Side-chain changes in a minibinder for a Chitinophaga DUF1569 protein

The target is a DUF1569 domain-containing protein from Chitinophaga.

Target sequence: MMATDFLTAPQLTVYLERLHEDTPAVWGKMNAIQMLEHLGAALQASCNTKGPQEVVTPPEKIDQYKAFLHNDQEIRRHTPSPLQGEIPPPPRAADIATAADRLLEEVNNFHTYFQQLPERQTVHHIFGLLDYNEWLLFHKKHIEHHFRQFAVL

Starting binder sequence: QIELFLKYLEDIKDEKDEQDLIQLLLAVEFYFEYEYDKVDDDEERKKIIKELIEFMKLIIKKFK

Structure prediction before any mutation:
Amino acid sequence: MMATDFLTAPQLTVYLERLHEDTPAVWGKMNAIQMLEHLGAALQASCNTKGPQEVVTPPEKIDQYKAFLHNDQEIRRHTPSPLQGEIPPPPRAADIATAADRLLEEVNNFHTYFQQLPERQTVHHIFGLLDYNEWLLFHKKHIEHHFRQFAVL
Amino acid sequence: QIELFLKYLEDIKDEKDEQDLIQLLLAVEFYFEYEYDKVDDDEERKKIIKELIEFMKLIIKKFK
């Protein structure tokens, strides 16, 4: 499925309808509401909401690292042991329907942000400057990862 | 905790390819997103981002 078809309200709703407040994560410590809010925060971050970002990847490796965005490899379930005890942010939404609506709003905000200036690029710490298509590929992998985490994808 | 993470990096003995490195960097980024989202103070958020960058640079340096 194309990333631009995946990152739509109709397509995401197919998965969100399978998600309930008590749907357990297959791994990790998030509940369903916390997972949806985590995805919304990632969409906001791609829209430069955290201020100037630094790239850590050597410039000569950026194209090699960006190849990950274009391949079919999944984000791994791996959590380094020092990080496994971390507690997710408290949920802010009162219920799952509110959290799902907010996520869809953030998806729309993401599309609007890049479509207003088609040549716009924002920084990812690992992958460097990403354009709209590259961010679509990243967000698709990231959302798929967490939807697998909750067995709705 | 940077101290726990530095010990983890010392204990990693397996050779990593670039894909394993990318996956580790993503895991660290997702962890620091939790910390960033817990805090509303701008100066604390800047500190969290600075720590994230330091951790990622340590990872890249170890496996370069």

All structures and binding effects described here are predicted, not measured.

What is the predicted binding outcome of E29N, in the binder's second helix?

Result: No meaningful shift. E29 hydrogen-bonds to target H124, whereas the shorter N29 only grazes target H124, H125 and I126. That bond appears dispensable, and the starting design remains the incumbent, the best so far.

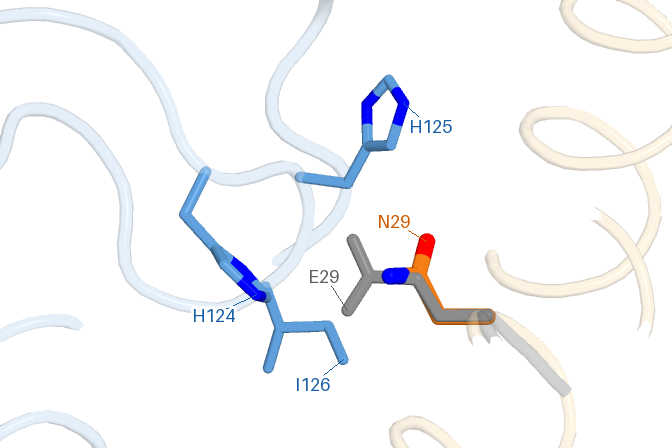
E29N beside target H124, H125 and I126, with the old side chain gray, the new one orange and target residues blue. Dashes in these pictures mark polar contacts in a single prediction; a bond that most other predictions lack is treated as absent in the text.

Would E18I, also in the second helix, be a predicted step backward?

Result: No, more like standing still. Isoleucine gives up the salt bridge to target K61 and the hydrogen bond to target Y65, but still rests against Y65 and neighboring Q64, which may be enough.

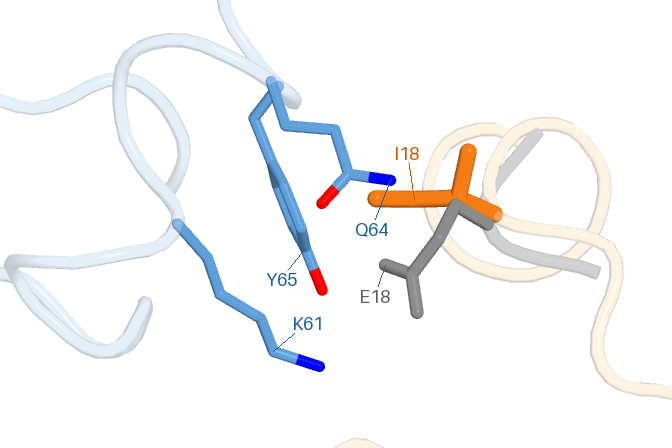
E18I beside target K61, Q64 and Y65.

With L25R, in the middle of that helix, would the binder be expected to hold the target more firmly?

Result: No, much less firmly. L25 lies against target I126. Arginine keeps that contact and adds a hydrogen bond to target Y65, but burying a charge in this hydrophobic spot probably costs more than the bond repays.

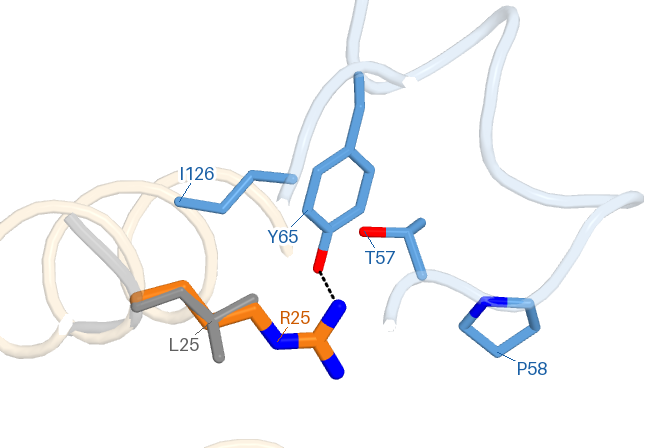
L25R among target T57, P58, Y65 and I126.

How does modelled binding respond to the second-helix change Y31N?

Result: It hardly moves. Y31 touches target L83 and E86. Asparagine keeps L83, loses E86 and hydrogen-bonds to target S81, possibly an even trade.

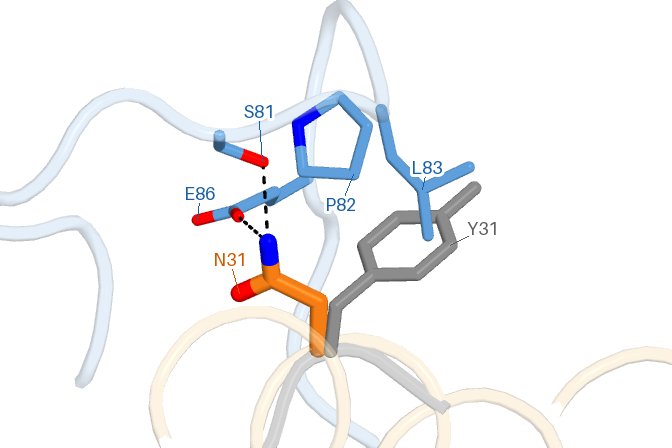
Y31N near target S81, P82, L83 and E86.

Would M56I, in the third helix, set predicted binding back?

Result: Yes, severely. M56 nestles against target V56, H125 and I126, while isoleucine reaches only V56. The shorter, branched side chain probably leaves this patch underfilled.

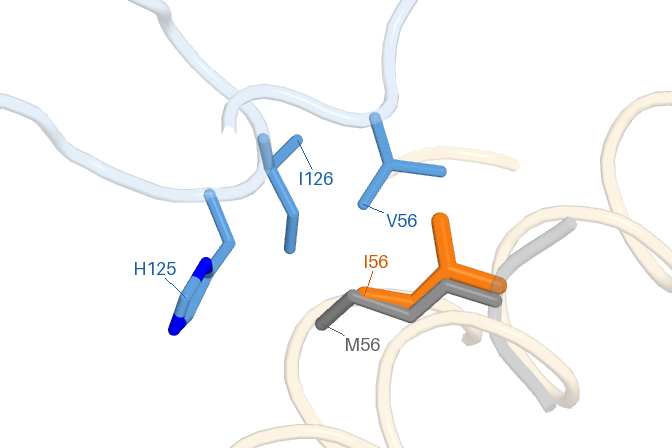
M56I beside target V56, H125 and I126.

Would a variant carrying E29D grip more firmly in the predictions?

Result: No, about as firmly as before. Aspartate keeps the charge but loses the hydrogen bond to target H124, merely brushing that region. As with asparagine, a short polar side chain seems sufficient.

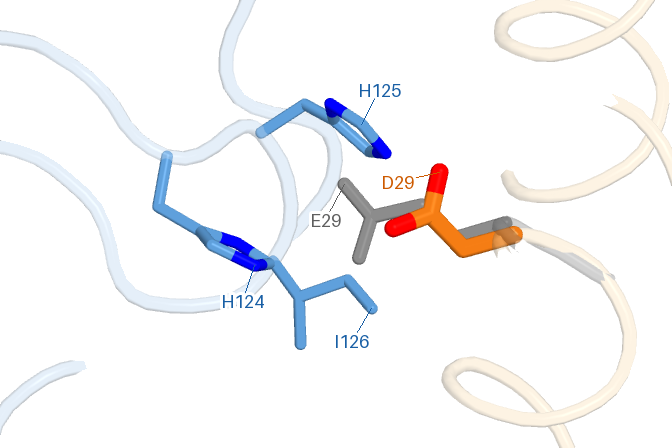
E29D beside target H124, H125 and I126.

What is the computed effect of E18L on binding?

Result: No appreciable difference. Like isoleucine, leucine sits against target Q64 and Y65 without glutamate's salt bridge or hydrogen bond. Nonpolar contact apparently can stand in for them.

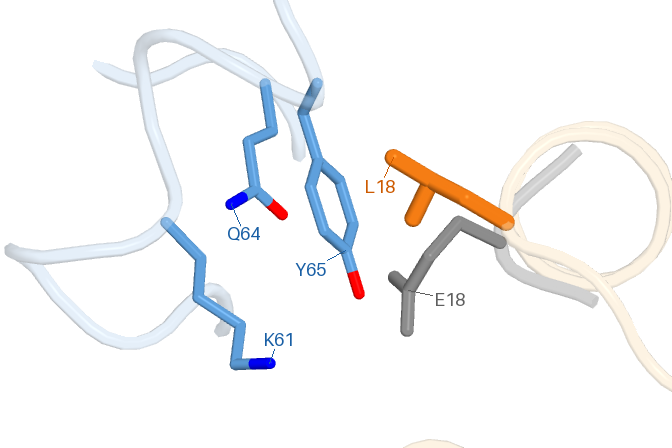
E18L beside target K61, Q64 and Y65.

Is A27L, in the second helix, a predicted setback?

Result: No, the binder holds its ground. Alanine touches target P80, while leucine, despite its size, finds no lasting partner on the target. That contact seems to contribute little.

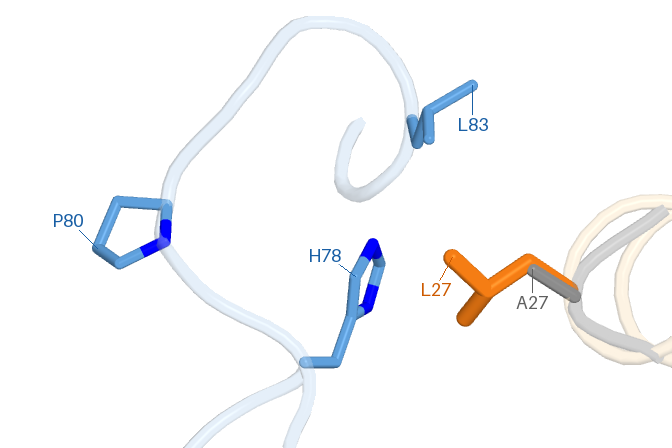
A27L near target H78, P80 and L83.

Would M56R be expected to tighten the binder's hold?

Result: No, it loosens it greatly. This variant cannot be placed reliably on the target, so its contacts are unknown. A charged group plausibly suits the patch at target V56, H125 and I126 much less than methionine does.

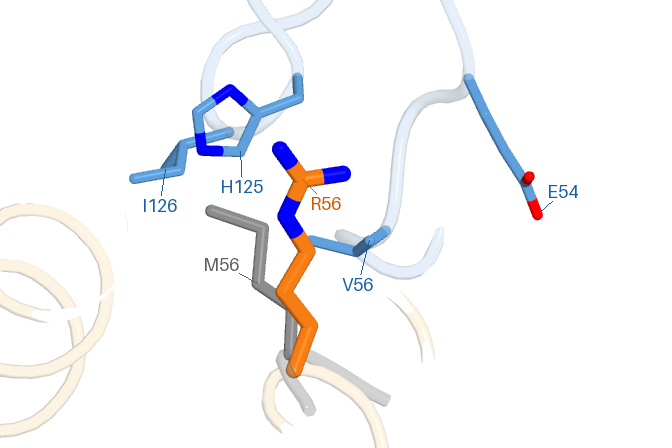
M56R with target E54, V56, H125 and I126.

What does K38I, late in the second helix, do to predicted binding?

Result: It reduces it. Both side chains touch target P89, but only lysine hydrogen-bonds to the backbone of target I87. Isoleucine has no side-chain donor, which may explain the loss.

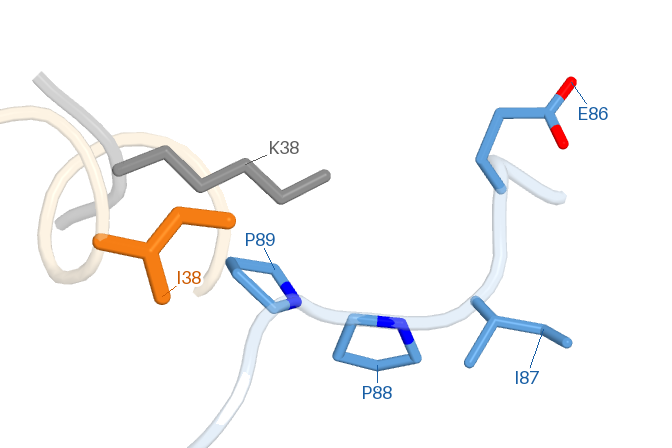
K38I beside target E86, I87, P88 and P89.

Would Y34D, a helical turn earlier, be a step backward for modelled binding?

Result: No, a step forward. Y34 spreads across target M30, H38, P88 and P89. Aspartate keeps the P89 contact and hydrogen-bonds to H38, while binder F30 gains contact with target F138. A polar partner for the histidine may be worth more than the ring's bulk. This variant becomes the incumbent, carrying Y34D forward.

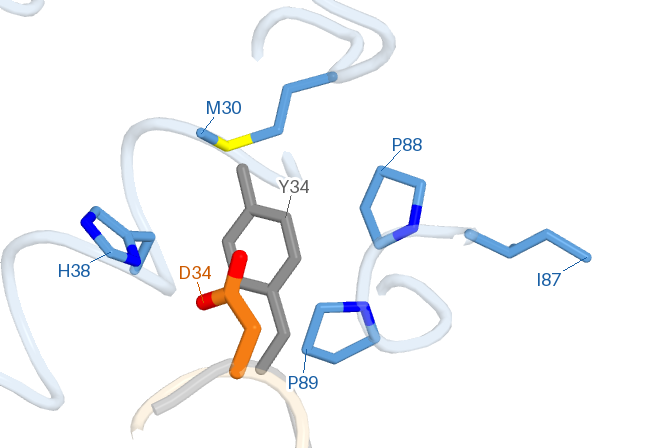
Y34D among target M30, H38, P88 and P89.

With K38E added, would the binder be predicted to hold on more firmly?

Result: No, far less firmly. In the incumbent, K38 bonds to the backbone of target I87 and leans on target P88 and P89. Glutamate retains only P89, though it gains a backbone hydrogen bond to target R92. Losing lysine's donor probably hurts, and the negative charge of nearby target E86 may add repulsion.

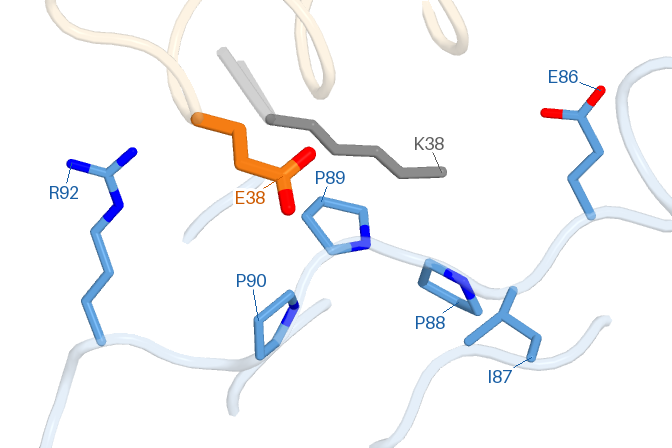
K38E near target E86, I87, P88, P89 and R92.

What binding outcome is computed for K38D?

Result: A large reduction. Aspartate forms a salt bridge and a backbone hydrogen bond with target R92 but leaves target I87, P88 and P89 behind. The new pairing apparently cannot replace lysine's hold on that loop.

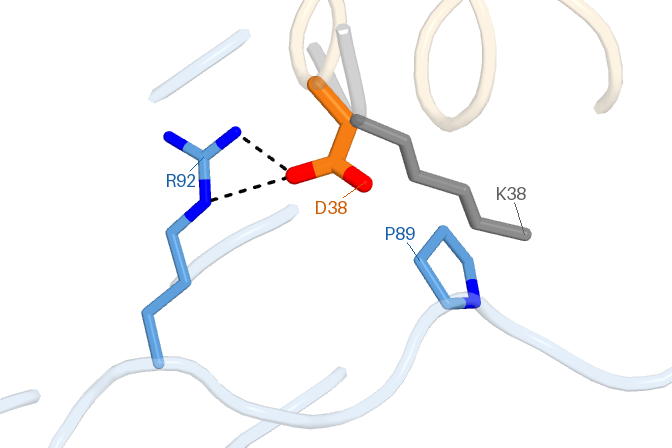
K38D near target P89 and R92, with the old binder laid onto the new pose.

Does M56Y cost the binder ground in the predictions?

Result: Yes, binding worsens sharply. Tyrosine meets target V56, H125 and I126 just as methionine does, so these contacts do not explain the drop. A rigid ring may fit less comfortably than a flexible chain.

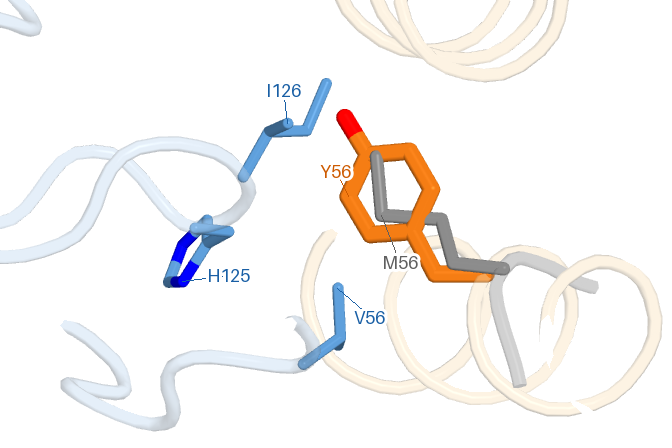
M56Y beside target V56, H125 and I126.

Would K64D, at the binder's C-terminus, give a firmer predicted hold?

Result: Yes, a firmer one. Lysine has no stable contact with the target, whereas aspartate forms a salt bridge with target K61. The charge reversal probably supplies the gain, though the binder's first helix also shifts its contacts around target P80, P82 and L83. The incumbent now carries Y34D and K64D.

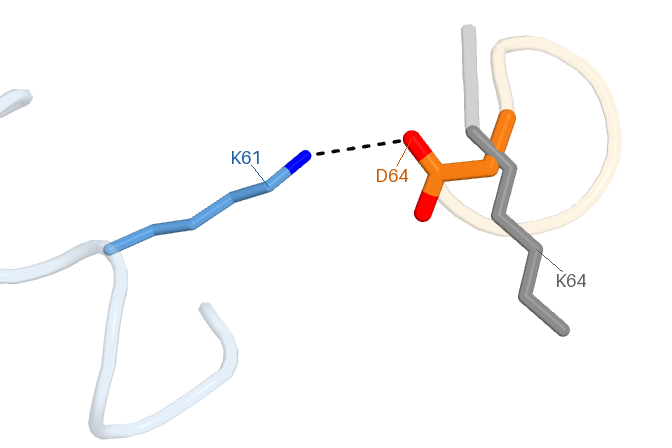
K64D beside target K61.

What is the expected binding outcome of E29M?

Result: A reduction. Glutamate hydrogen-bonds to target H124 and touches target I126, while methionine lies against target H124 and H125. Asparagine and aspartate lose the same bond harmlessly in the starting design, so the trouble may be a long nonpolar chain where a polar one fits better.

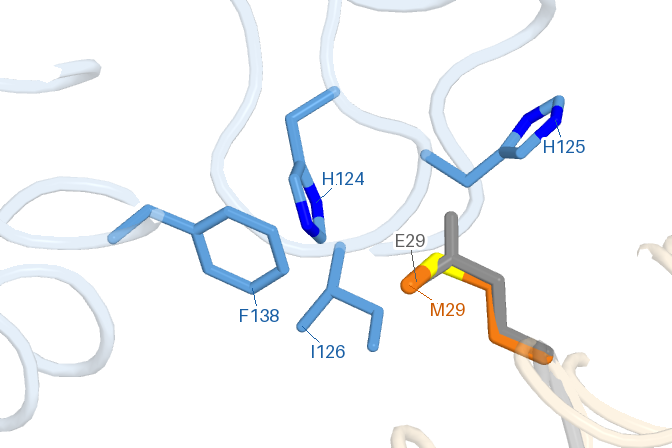
E29M near target H124, H125, I126 and F138.

The best design overall combines Y34D and K64D. It is predicted to bind better than the start, and its interface is modelled with confidence.

Final binder sequence: QIELFLKYLEDIKDEKDEQDLIQLLLAVEFYFEDEYDKVDDDEERKKIIKELIEFMKLIIKKFD

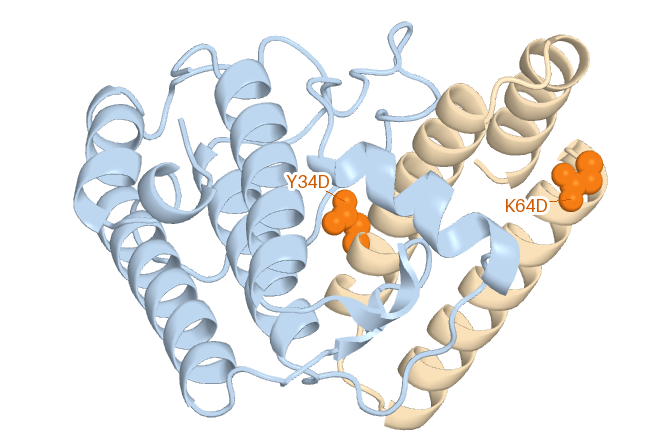
The final complex, with the target pale blue, the binder pale orange and the side chains changed by Y34D and K64D as orange spheres.

The predictions favor a binder with a flexible methionine at 56 against target V56, H125 and I126, a hydrophobic leucine at 25 against target I126, and a lysine at 38 donating a hydrogen bond to the backbone of target I87. They also favor aspartate at 34 to partner target H38, and aspartate at 64 to meet target K61.

Other binder positions are more forgiving: 18 accepts glutamate, isoleucine or leucine, 27 alanine or leucine, 31 tyrosine or asparagine, and 29 glutamate, aspartate or asparagine. The predictions argue against arginine at 25, methionine at 29, isoleucine or an acidic residue at 38, and isoleucine, arginine or tyrosine at 56, even where the replacement makes new contacts.